The starting design was an antibody Fv directed against a PilZ domain-containing protein from Oceanospirillaceae.

Target sequence: MVSNPVNQREHPRFQPRQTISCQDLDGRISGRVMNLSESGFMLMSNAPSDVNESLIFRLELPLTPPHQITITSETIWCQKSSYSDEYGIGIQITQIDDLAYAALRRFLGDTNQATAA

Starting Fv: VH: DVQLQESGPSLVKPSQTLSLTCSVTGDSITINRWSWIRKFPGNRLEYMGYVEAGDNKYYNPSLKSRISITRDTSKNQYYLDLNSVTTEDTATYYCANNFNGYWGQGTLVTVSA VL: DIVLTQSPATLSVTPGNSVSLSCRASQSVEEVLHWYQQKSHESPRLLIKFADDRESGIPSRFSGSGSGTDFTLSINSVETEDFGMYFCQQSYNSHKTFGGGTKLEIK

The two are predicted to dock like this:
Amino acid sequence: MVSNPVNQREHPRFQPRQTISCQDLDGRISGRVMNLSESGFMLMSNAPSDVNESLIFRLELPLTPPHQITITSETIWCQKSSYSDEYGIGIQITQIDDLAYAALRRFLGDTNQATAA
Amino acid sequence: DVQLQESGPSLVKPSQTLSLTCSVTGDSITINRWSWIRKFPGNRLEYMGYVEAGDNKYYNPSLKSRISITRDTSKNQYYLDLNSVTTEDTATYYCANNFNGYWGQGTLVTVSA
Amino acid sequence: DIVLTQSPATLSVTPGNSVSLSCRASQSVEEVLHWYQQKSHESPRLLIKFADDRESGIPSRFSGSGSGTDFTLSINSVETEDFGMYFCQQSYNSHKTFGGGTKLEIK
């Protein structure tokens, strides 16, 4: 498992019970979400991201029905995994439309879909 | 604790540009969405537009030929410019943060010859 | 434009009684509808976000309900500090709009 530096977080993080796929709109960075909050997430990716890089990500939330959201983000940290050729990437959400935020709120509040980390 | 404060002239002549500043403390304007909203005499509220992370912008279509919203992240301030004003632009102008949870106190701008 | 129609325009109530304020959207906004209070000479105050999520610090006598096109703000046991204007606002898309407001006044 990729260890990450301790960040000062303002919102609780949740581990998804089902895989959430995540990819940037240009297709360079893709992976799976390891934890998620109202303000950010960590992903495991086959490609690195530079600190302070701005990216637009598409996330597949496993709601009923499944719901894709788009977010604007900034890379806070990136570390190569000790266990694989993957990268752990810490992402801050810097903008999200209210409709997408409503979907994120529903996901994080559903204890059948996510557990507090 | 987020605080927003509007500043600028209280009187503007017709055909001039109305320019206002919103000073933000307690949060960074580099993230989220920062809005301008006005209230006309008679209690009608109008959403004017926003600037957000990545310097993306939205303008109300009724204003888009006249409005500009910009920011200075080094001062943590964002701005409203409304060109070619008429007396119909007389209103109380508010700045507000994402979801409009925090509002400035509002500034009355009168457009009069 | 998504038009929000608030009714009634004015609602007179004796303190201690309960009221419901209506907001109807011209098309579905799902749950992306918010309620604000504005008292005389004050800035608007967010009460309820996303139809039913009461903002921190708002008294529990305020509650919201609805989704799609029909929304209700309920005030149980109105207090004297509750009198003023109430607005709904949708942010379903970037072209955000407000309702025309309901004035809550003492009977």

All structures and outcomes here were computed, so the verdicts reflect predictions and not measured affinities. Residues are numbered sequentially along each chain, without an antibody numbering scheme.

The heavy chain lay along a target strand, with its Ile31, Asn32 and Ala53 against target Thr94 and its Glu52 against Gln95. Heavy-chain Arg33 paired with Asp97 in the adjoining loop. The following target helix, from Asp98 to Arg106, was covered by heavy-chain Phe99 and the light-chain loops, where Glu31 and Asp53 formed salt bridges to target Arg106 and Arg105, respectively. This design was the first baseline.

## Variant 1: light-chain F50W and D53R

In CDR-L2, Phe50 lay across target Asp98, Tyr101, Ala102 and Arg105, and Asp53 paired with Arg105. With tryptophan and arginine in their places, the modelled interaction became much weaker. No reliable pose emerged. Arginine probably turned attraction into repulsion, and the larger ring may have crowded the helix.

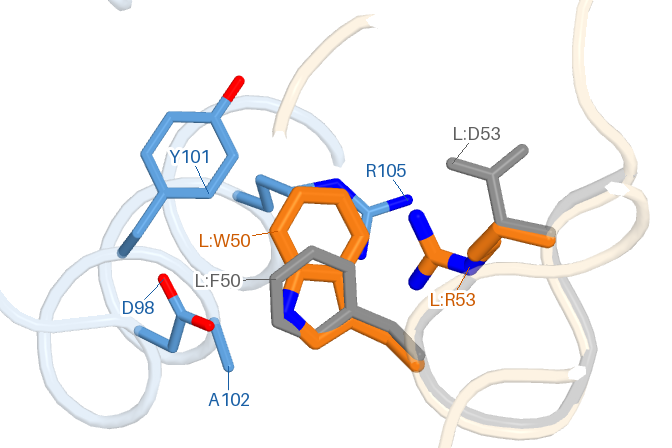
Light-chain F50W and D53R overlaid on the earlier pose near target Asp98, Tyr101, Ala102 and Arg105, with old side chains gray, new ones orange and target residues blue. Here and below, any dashes link polar atoms that lie close in one sampled model; the description keeps to bonds found in a majority of the models.

## Variant 2: light-chain F50I and S91K

Phe50 became isoleucine, and CDR-L3 Ser91, which hydrogen-bonded to target Asp98, became lysine. The modelled interaction weakened sharply, and the Fv could not be placed with confidence. Lysine complements aspartate in charge but may have been too long for this site, while isoleucine lacks a flat face to lay on the helix.

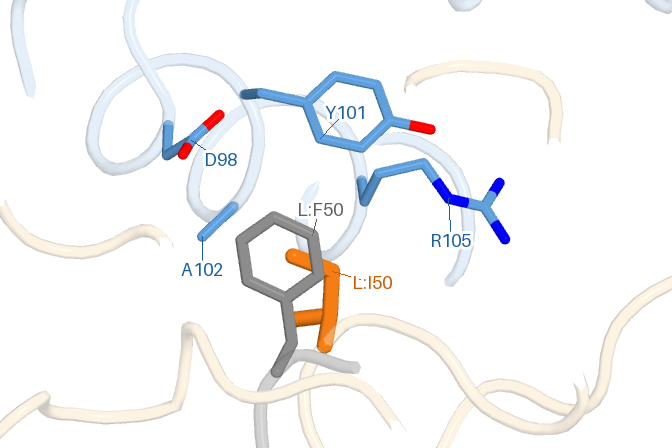
Light-chain F50I beside target Asp98, Tyr101, Ala102 and Arg105.

## Variant 3: light-chain V32R

Val32 in CDR-L1, resting against target Asp98 and Leu99, was replaced by arginine. This substitution alone left the modelled interaction far weaker, with no dependable pose. A long, charged side chain probably fitted poorly where compact valine had met the leucine, even with an aspartate nearby.

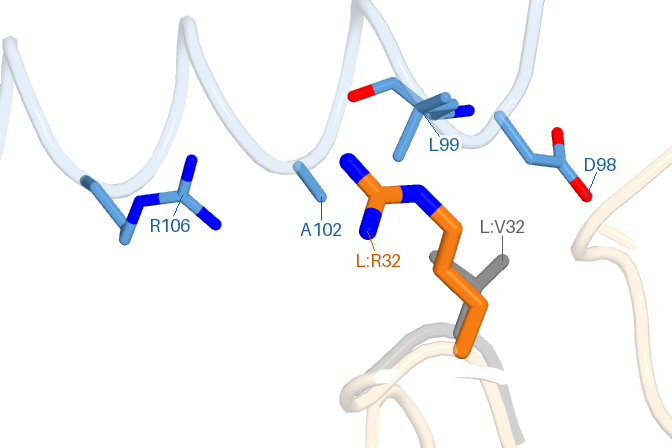
Light-chain V32R overlaid on the earlier pose near target Asp98, Leu99, Ala102 and Arg106.

## Variant 4: heavy-chain G54N and N98Q

Neither Gly54 in CDR-H2 nor Asn98 in CDR-H3 had a steady target contact. Changing them to asparagine and glutamine strengthened the modelled interaction, and the variant became the baseline.

Asn54 now grazed target Ser54 and Thr72, and Gln98 just reached Ile96 and Asp98. The pose shifted, and heavy-chain Arg33 switched its salt bridge from Asp97 to Asp98. The added polar reach may have helped the Fv settle, though neither substitution was tested alone.

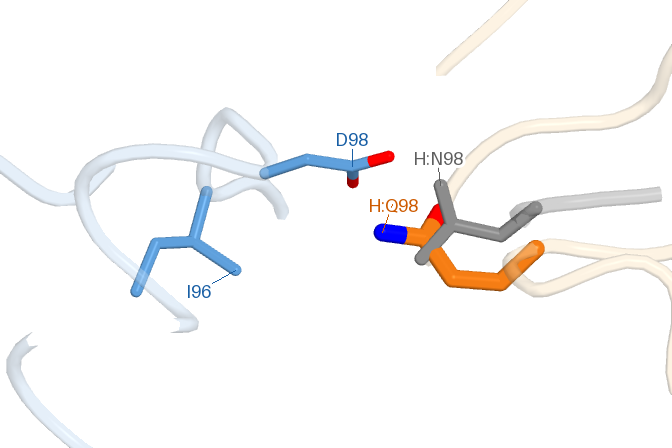
Heavy-chain N98Q beside target Ile96 and Asp98.

## Variant 5: heavy-chain R33Y and light-chain S91F

Both old residues engaged target Asp98, Arg33 through a salt bridge and Ser91 through a hydrogen bond. With aromatic rings at both positions, the modelled interaction was much weaker and the pose uncertain. The carboxylate had probably lost its polar partners while being crowded by bulky replacements.

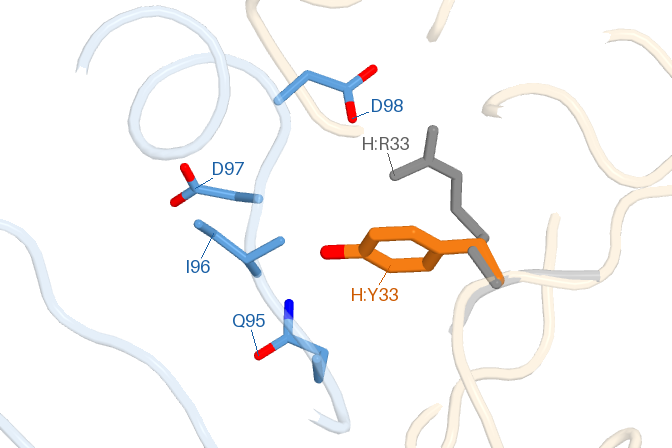
Heavy-chain R33Y overlaid on the earlier pose near target Gln95, Ile96, Asp97 and Asp98.

## Variant 6: heavy-chain N56D

Asn56 in CDR-H2, which made no lasting target contact, became aspartate. The modelled interaction was essentially unchanged, and the baseline stayed.

Asp56 also found no partner. Heavy-chain Asn54 gained a backbone hydrogen bond to target Gln95, and light-chain Lys96 a salt bridge to Asp98. Heavy-chain Phe99 lost its packing on Asp98, as did light-chain Val32 on Leu99, so gains and losses may have cancelled.

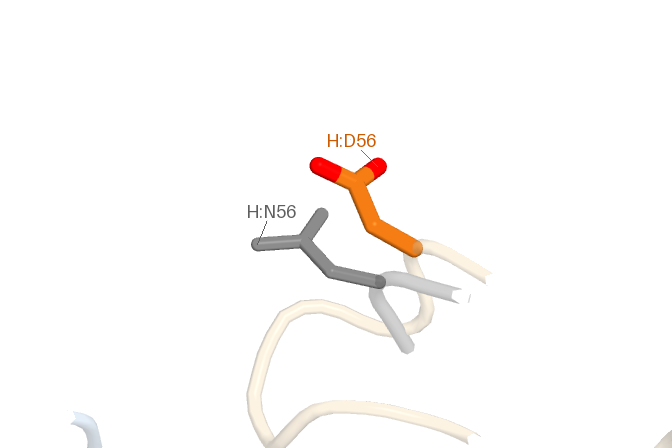
Heavy-chain N56D, with no target residue close enough to draw.

## Variant 7: heavy-chain E52Q and light-chain D53Y

Two acidic residues were neutralized: Glu52, which leaned on target Gln95, and Asp53, the partner of Arg105. A large drop in the modelled interaction followed, and no trustworthy pose was found. Losing the Arg105 salt bridge was a plausible cause, although the heavy-chain substitution could have contributed.

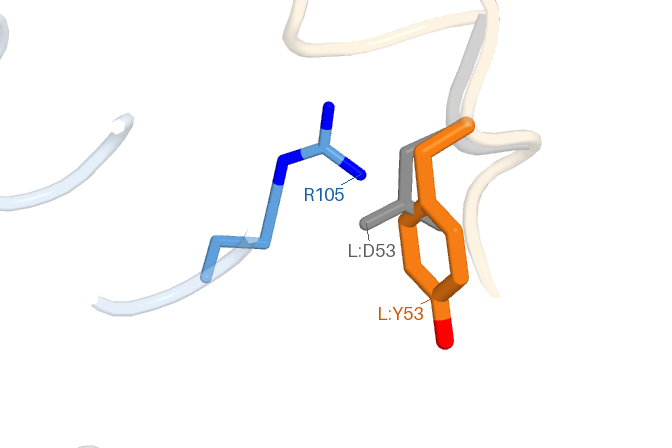
Light-chain D53Y overlaid on the earlier pose near target Arg105.

## Variant 8: heavy-chain R33F and light-chain S91A

The same partners of target Asp98, Arg33 and Ser91, became phenylalanine and alanine. The modelled interaction came out far weaker.

Phe33 packed on target Gln95 and Asp97, and Ala91 still touched Asp98, but neither side chain could donate a hydrogen bond. Heavy-chain Ala53 traded Thr94 packing for a backbone hydrogen bond to Gln95, while light-chain Glu30 paired with Arg106 and His34 bonded to Asp98. These gains apparently could not replace the original polar contacts.

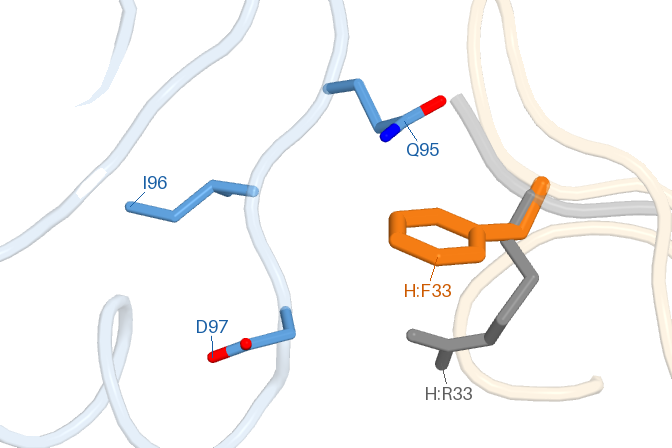
Heavy-chain R33F near target Gln95, Ile96 and Asp97, with the old binder overlaid on the new pose.

## Variant 9: heavy-chain N32M and light-chain D52P

Asn32 in CDR-H1 shared a backbone-to-backbone hydrogen bond with target Thr94, and Asp52 in CDR-L2 only brushed Arg105. Methionine and proline left the modelled interaction about level, and neither was kept.

Met32 preserved the backbone bond and added packing on target Ile96, while Pro52 made no steady contact. Heavy-chain Arg33 gained a salt bridge to Asp97 and Gln98 a hydrogen bond to Asp98. Possibly offsetting this, light-chain Phe50 lost contact with Asp98, and Lys49 came near the like-charged Arg105.

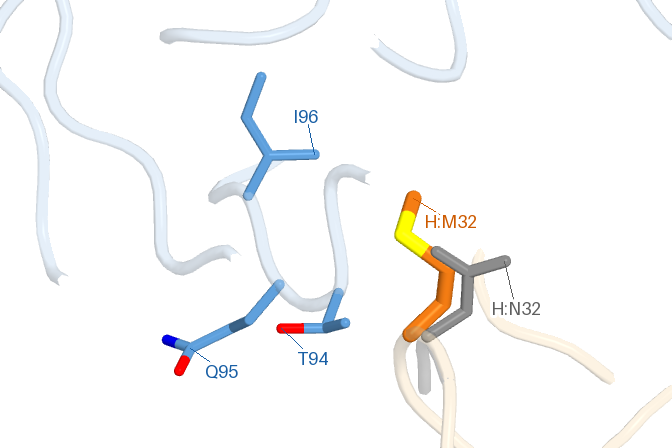
Heavy-chain N32M beside target Thr94, Gln95 and Ile96.

## Variant 10: heavy-chain R33Y and A53G

Arg33, paired with target Asp98, became tyrosine, and Ala53, packed against Thr94, became glycine. The modelled interaction weakened.

In a shifted pose, Tyr33 packed against Asp98 and hydrogen-bonded to it, while Gly53 had no steady contact. A neutral hydroxyl may have been an incomplete substitute for a positive charge, and the missing methyl group probably loosened the fit against the strand.

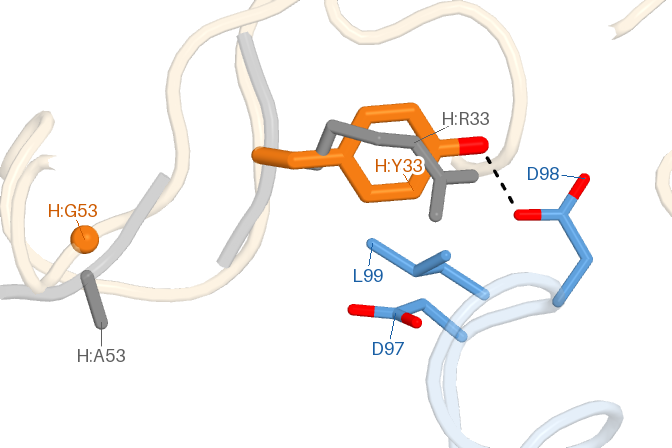
Heavy-chain R33Y and A53G near target Asp97, Asp98 and Leu99, with the old binder overlaid on the new pose.

## Variant 11: light-chain H34S and Y92P

His34, in marginal contact with target Asp98, became serine, and Tyr92, which covered Leu99, became proline. The result was a much weaker modelled interaction without a well-defined pose. Proline may have both uncovered the leucine and distorted CDR-L3 next to Ser91, though the serine's share was unresolved.

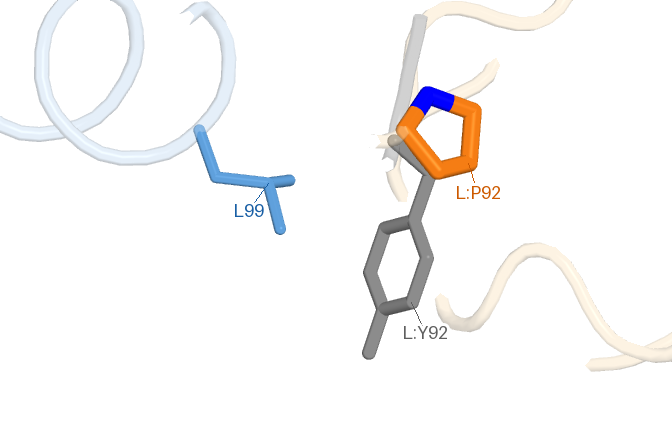
Light-chain Y92P beside target Leu99.

## Variant 12: heavy-chain R33K and E52G

Lysine replaced Arg33, the salt-bridge partner of target Asp98, and glycine replaced Glu52, which rested on Gln95. The modelled interaction grew stronger, and both substitutions entered the baseline.

The pose shifted, with Lys33 packing on target Gln95 and pairing with Asp97, while Gly52 only skimmed Gln95. Heavy-chain Ala53 gained a backbone hydrogen bond to Gln95, and Gln98 bonded to Asp98. Removing the glutamate may have let the loop approach the strand while lysine preserved the positive charge.

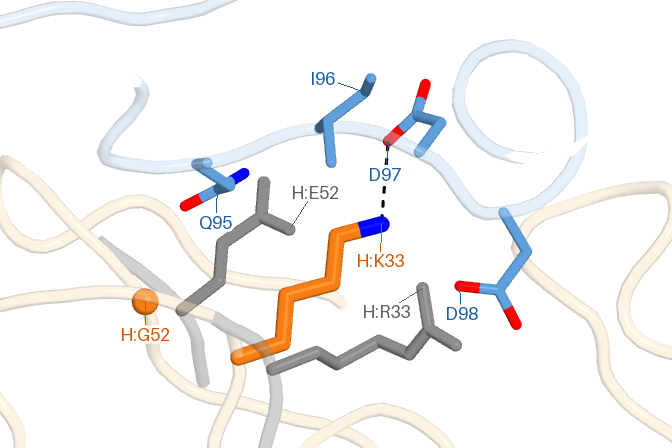
Heavy-chain R33K and E52G beside target Gln95, Ile96, Asp97 and Asp98.

## Variant 13: heavy-chain Y102S and light-chain E30F

Tyr102 in CDR-H3 had no steady target contact, and Glu30 in CDR-L1 lightly touched Leu99 and Arg106. Serine and phenylalanine here gave a weaker modelled interaction.

Neither new residue engaged the target, and heavy-chain Gln98 lost its hydrogen bond to Asp98. Tyr102 may have supported the CDR-H3 conformation, or Glu30 may have offered a useful negative charge near Arg106.

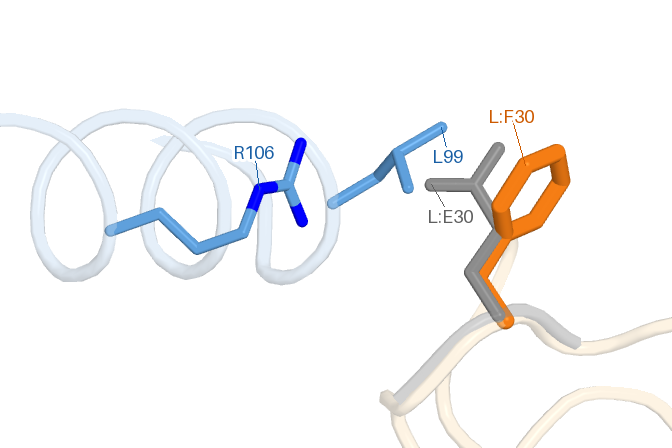
Light-chain E30F near target Leu99 and Arg106.

## Variant 14: heavy-chain N56D

In the current baseline, Asn56 lay just within reach of target Thr72 and Gln95. Aspartate made the modelled interaction stronger and was carried forward.

Asp56 hydrogen-bonded to Gln95, and heavy-chain Ala53 added packing on the same residue. The identical substitution had made no difference in variant 6. The intervening pose shift had probably brought the carboxylate within range of the glutamine amide, and removing Glu52 may have made room for another negative charge.

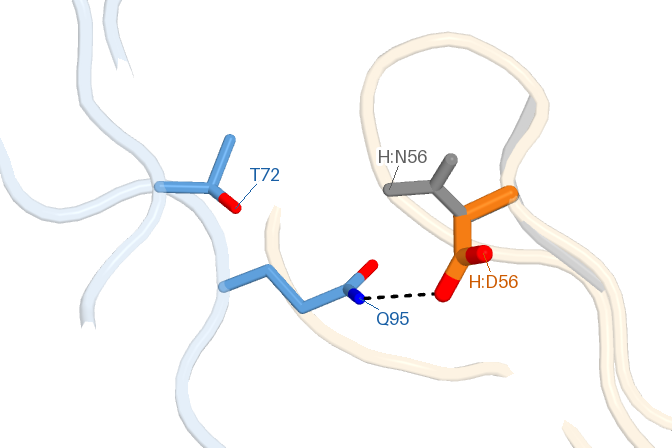
Heavy-chain N56D beside target Thr72 and Gln95.

## Variant 15: heavy-chain N32Y and F99I

Asn32, backbone-bonded to target Thr94, became tyrosine, and Phe99, which packed on Asp98 and Tyr101, became isoleucine. The modelled interaction declined.

Tyr32 kept the backbone bond and added packing on Thr94, but Ile99 scarcely reached Asp98 and no longer met Tyr101. Heavy-chain Gln98 lost its hydrogen bonds to Asp98 and the Ile96 backbone. The phenylalanine ring may have both covered the helix and steadied its neighbour.

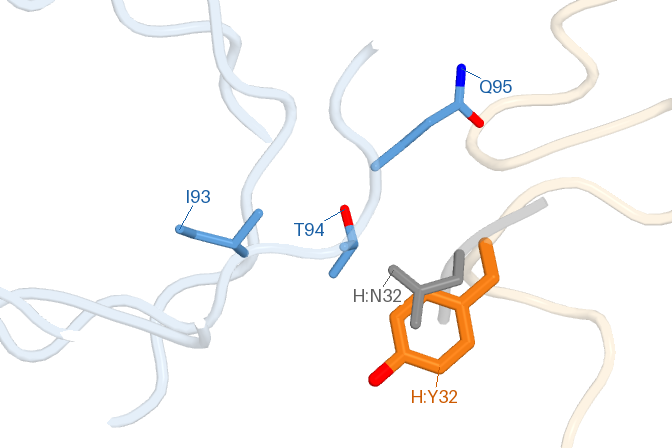
Heavy-chain N32Y beside target Ile93, Thr94 and Gln95.

## Variant 16: heavy-chain N32P and Q98M

Proline replaced Asn32 at the backbone link to target Thr94, and methionine replaced Gln98, which bonded to Asp98 and the Ile96 backbone. The modelled interaction fell steeply, leaving no credible pose. Proline has no backbone NH and methionine no side-chain amide, so both attachments may have been disrupted.

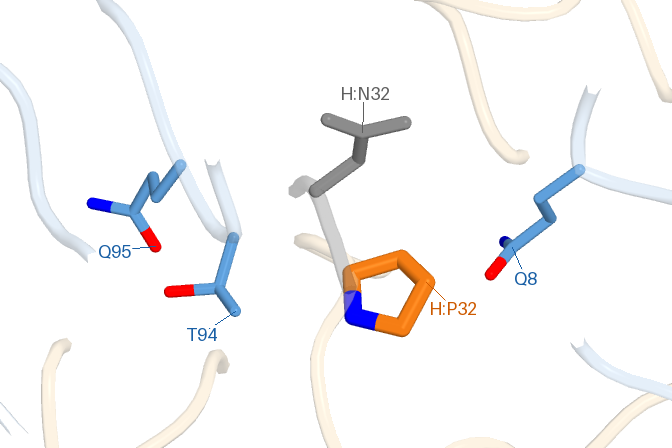
Heavy-chain N32P overlaid on the earlier pose near target Gln8, Thr94 and Gln95.

## Variant 17: heavy-chain S28Y and N32S

In CDR-H1, Ser28 made a backbone hydrogen bond with target Gln8, and Asn32 made one with Thr94. Substituting tyrosine and serine weakened the modelled interaction.

Tyr28 packed on target Pro5 instead of bonding to Gln8, while Ser32 kept the Thr94 link. Heavy-chain Gln98 again lost its bonds to Ile96 and Asp98. Those losses probably outweighed the new packing, though the contacts did not explain how the effect reached CDR-H3.

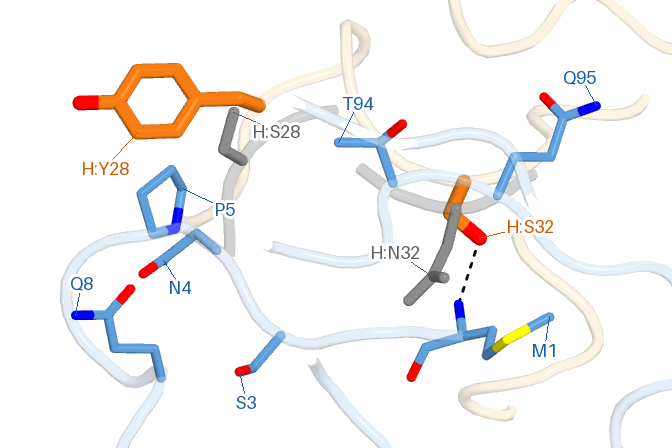
Heavy-chain N32S and S28Y near target Pro5, Gln8, Thr94 and Gln95.

## Variant 18: heavy-chain D27G and light-chain F50V

Asp27, which rested on target Gln8, became glycine, and Phe50, spanning Tyr101, Ala102 and Arg105, became valine. The modelled interaction was much weaker.

Gly27 lost contact, while Val50 touched the same helix residues, presumably over a smaller area. The pose shifted, and heavy-chain Gln98 no longer bonded to Ile96 or Asp98. Trimming side chains on both sides of the interface may have let the Fv slip.

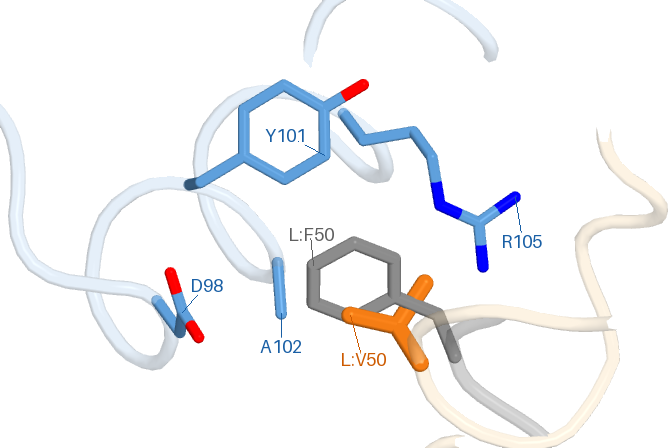
Light-chain F50V beside target Asp98, Tyr101, Ala102 and Arg105.

## The resulting design

Variant 14 was the best overall, with a confidently predicted interface and a far stronger modelled interaction than the starting design. It carried heavy-chain R33K, E52G, G54N, N56D and N98Q with an unchanged light chain.

Final Fv: VH: DVQLQESGPSLVKPSQTLSLTCSVTGDSITINKWSWIRKFPGNRLEYMGYVGANDDKYYNPSLKSRISITRDTSKNQYYLDLNSVTTEDTATYYCANQFNGYWGQGTLVTVSA VL: DIVLTQSPATLSVTPGNSVSLSCRASQSVEEVLHWYQQKSHESPRLLIKFADDRESGIPSRFSGSGSGTDFTLSINSVETEDFGMYFCQQSYNSHKTFGGGTKLEIK

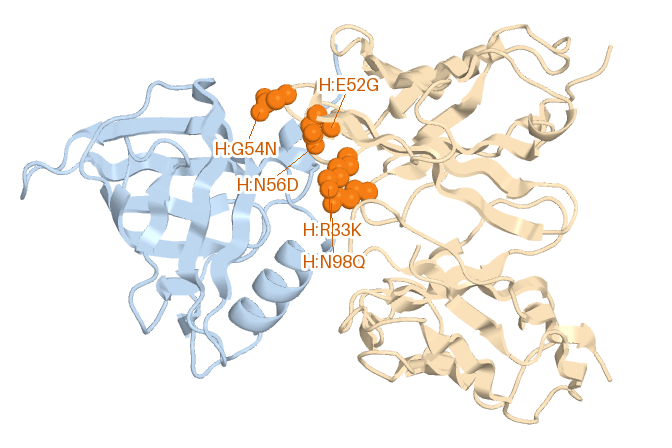
The whole final complex, with the target pale blue, the binder pale orange and side chains that differ from the start as orange spheres.

## What the predictions favor

At target Asp97 and Asp98, the predictions favor a positive charge at heavy-chain position 33, supported by hydrogen bonds from heavy-chain Gln98 and light-chain Ser91. Gln98 also held the Ile96 backbone, and several weaker variants lost its bonds.

Along target Thr94 and Gln95, they favor a close approach, with small heavy-chain residues at 52 and 53, an acceptor at 56 and an intact backbone bond from 32, which survived several side-chain changes. Heavy-chain Asn54 added a hydrogen bond to target Ser54, and Asp27 and Ser28 held Gln8.

On the helix, they favor phenylalanine at heavy-chain 99 and light-chain 50 around target Tyr101, light-chain Val32 and Tyr92 over Leu99, and acidic light-chain residues 53 and 31 opposite Arg105 and Arg106.

The clearest thing to avoid is arginine at light-chain 32. Other warnings came from paired substitutions and are less certain: aromatics at heavy-chain 33, bulk at light-chain 91, replacing either phenylalanine, losing the acid facing Arg105, and proline at heavy-chain 32 or light-chain 92.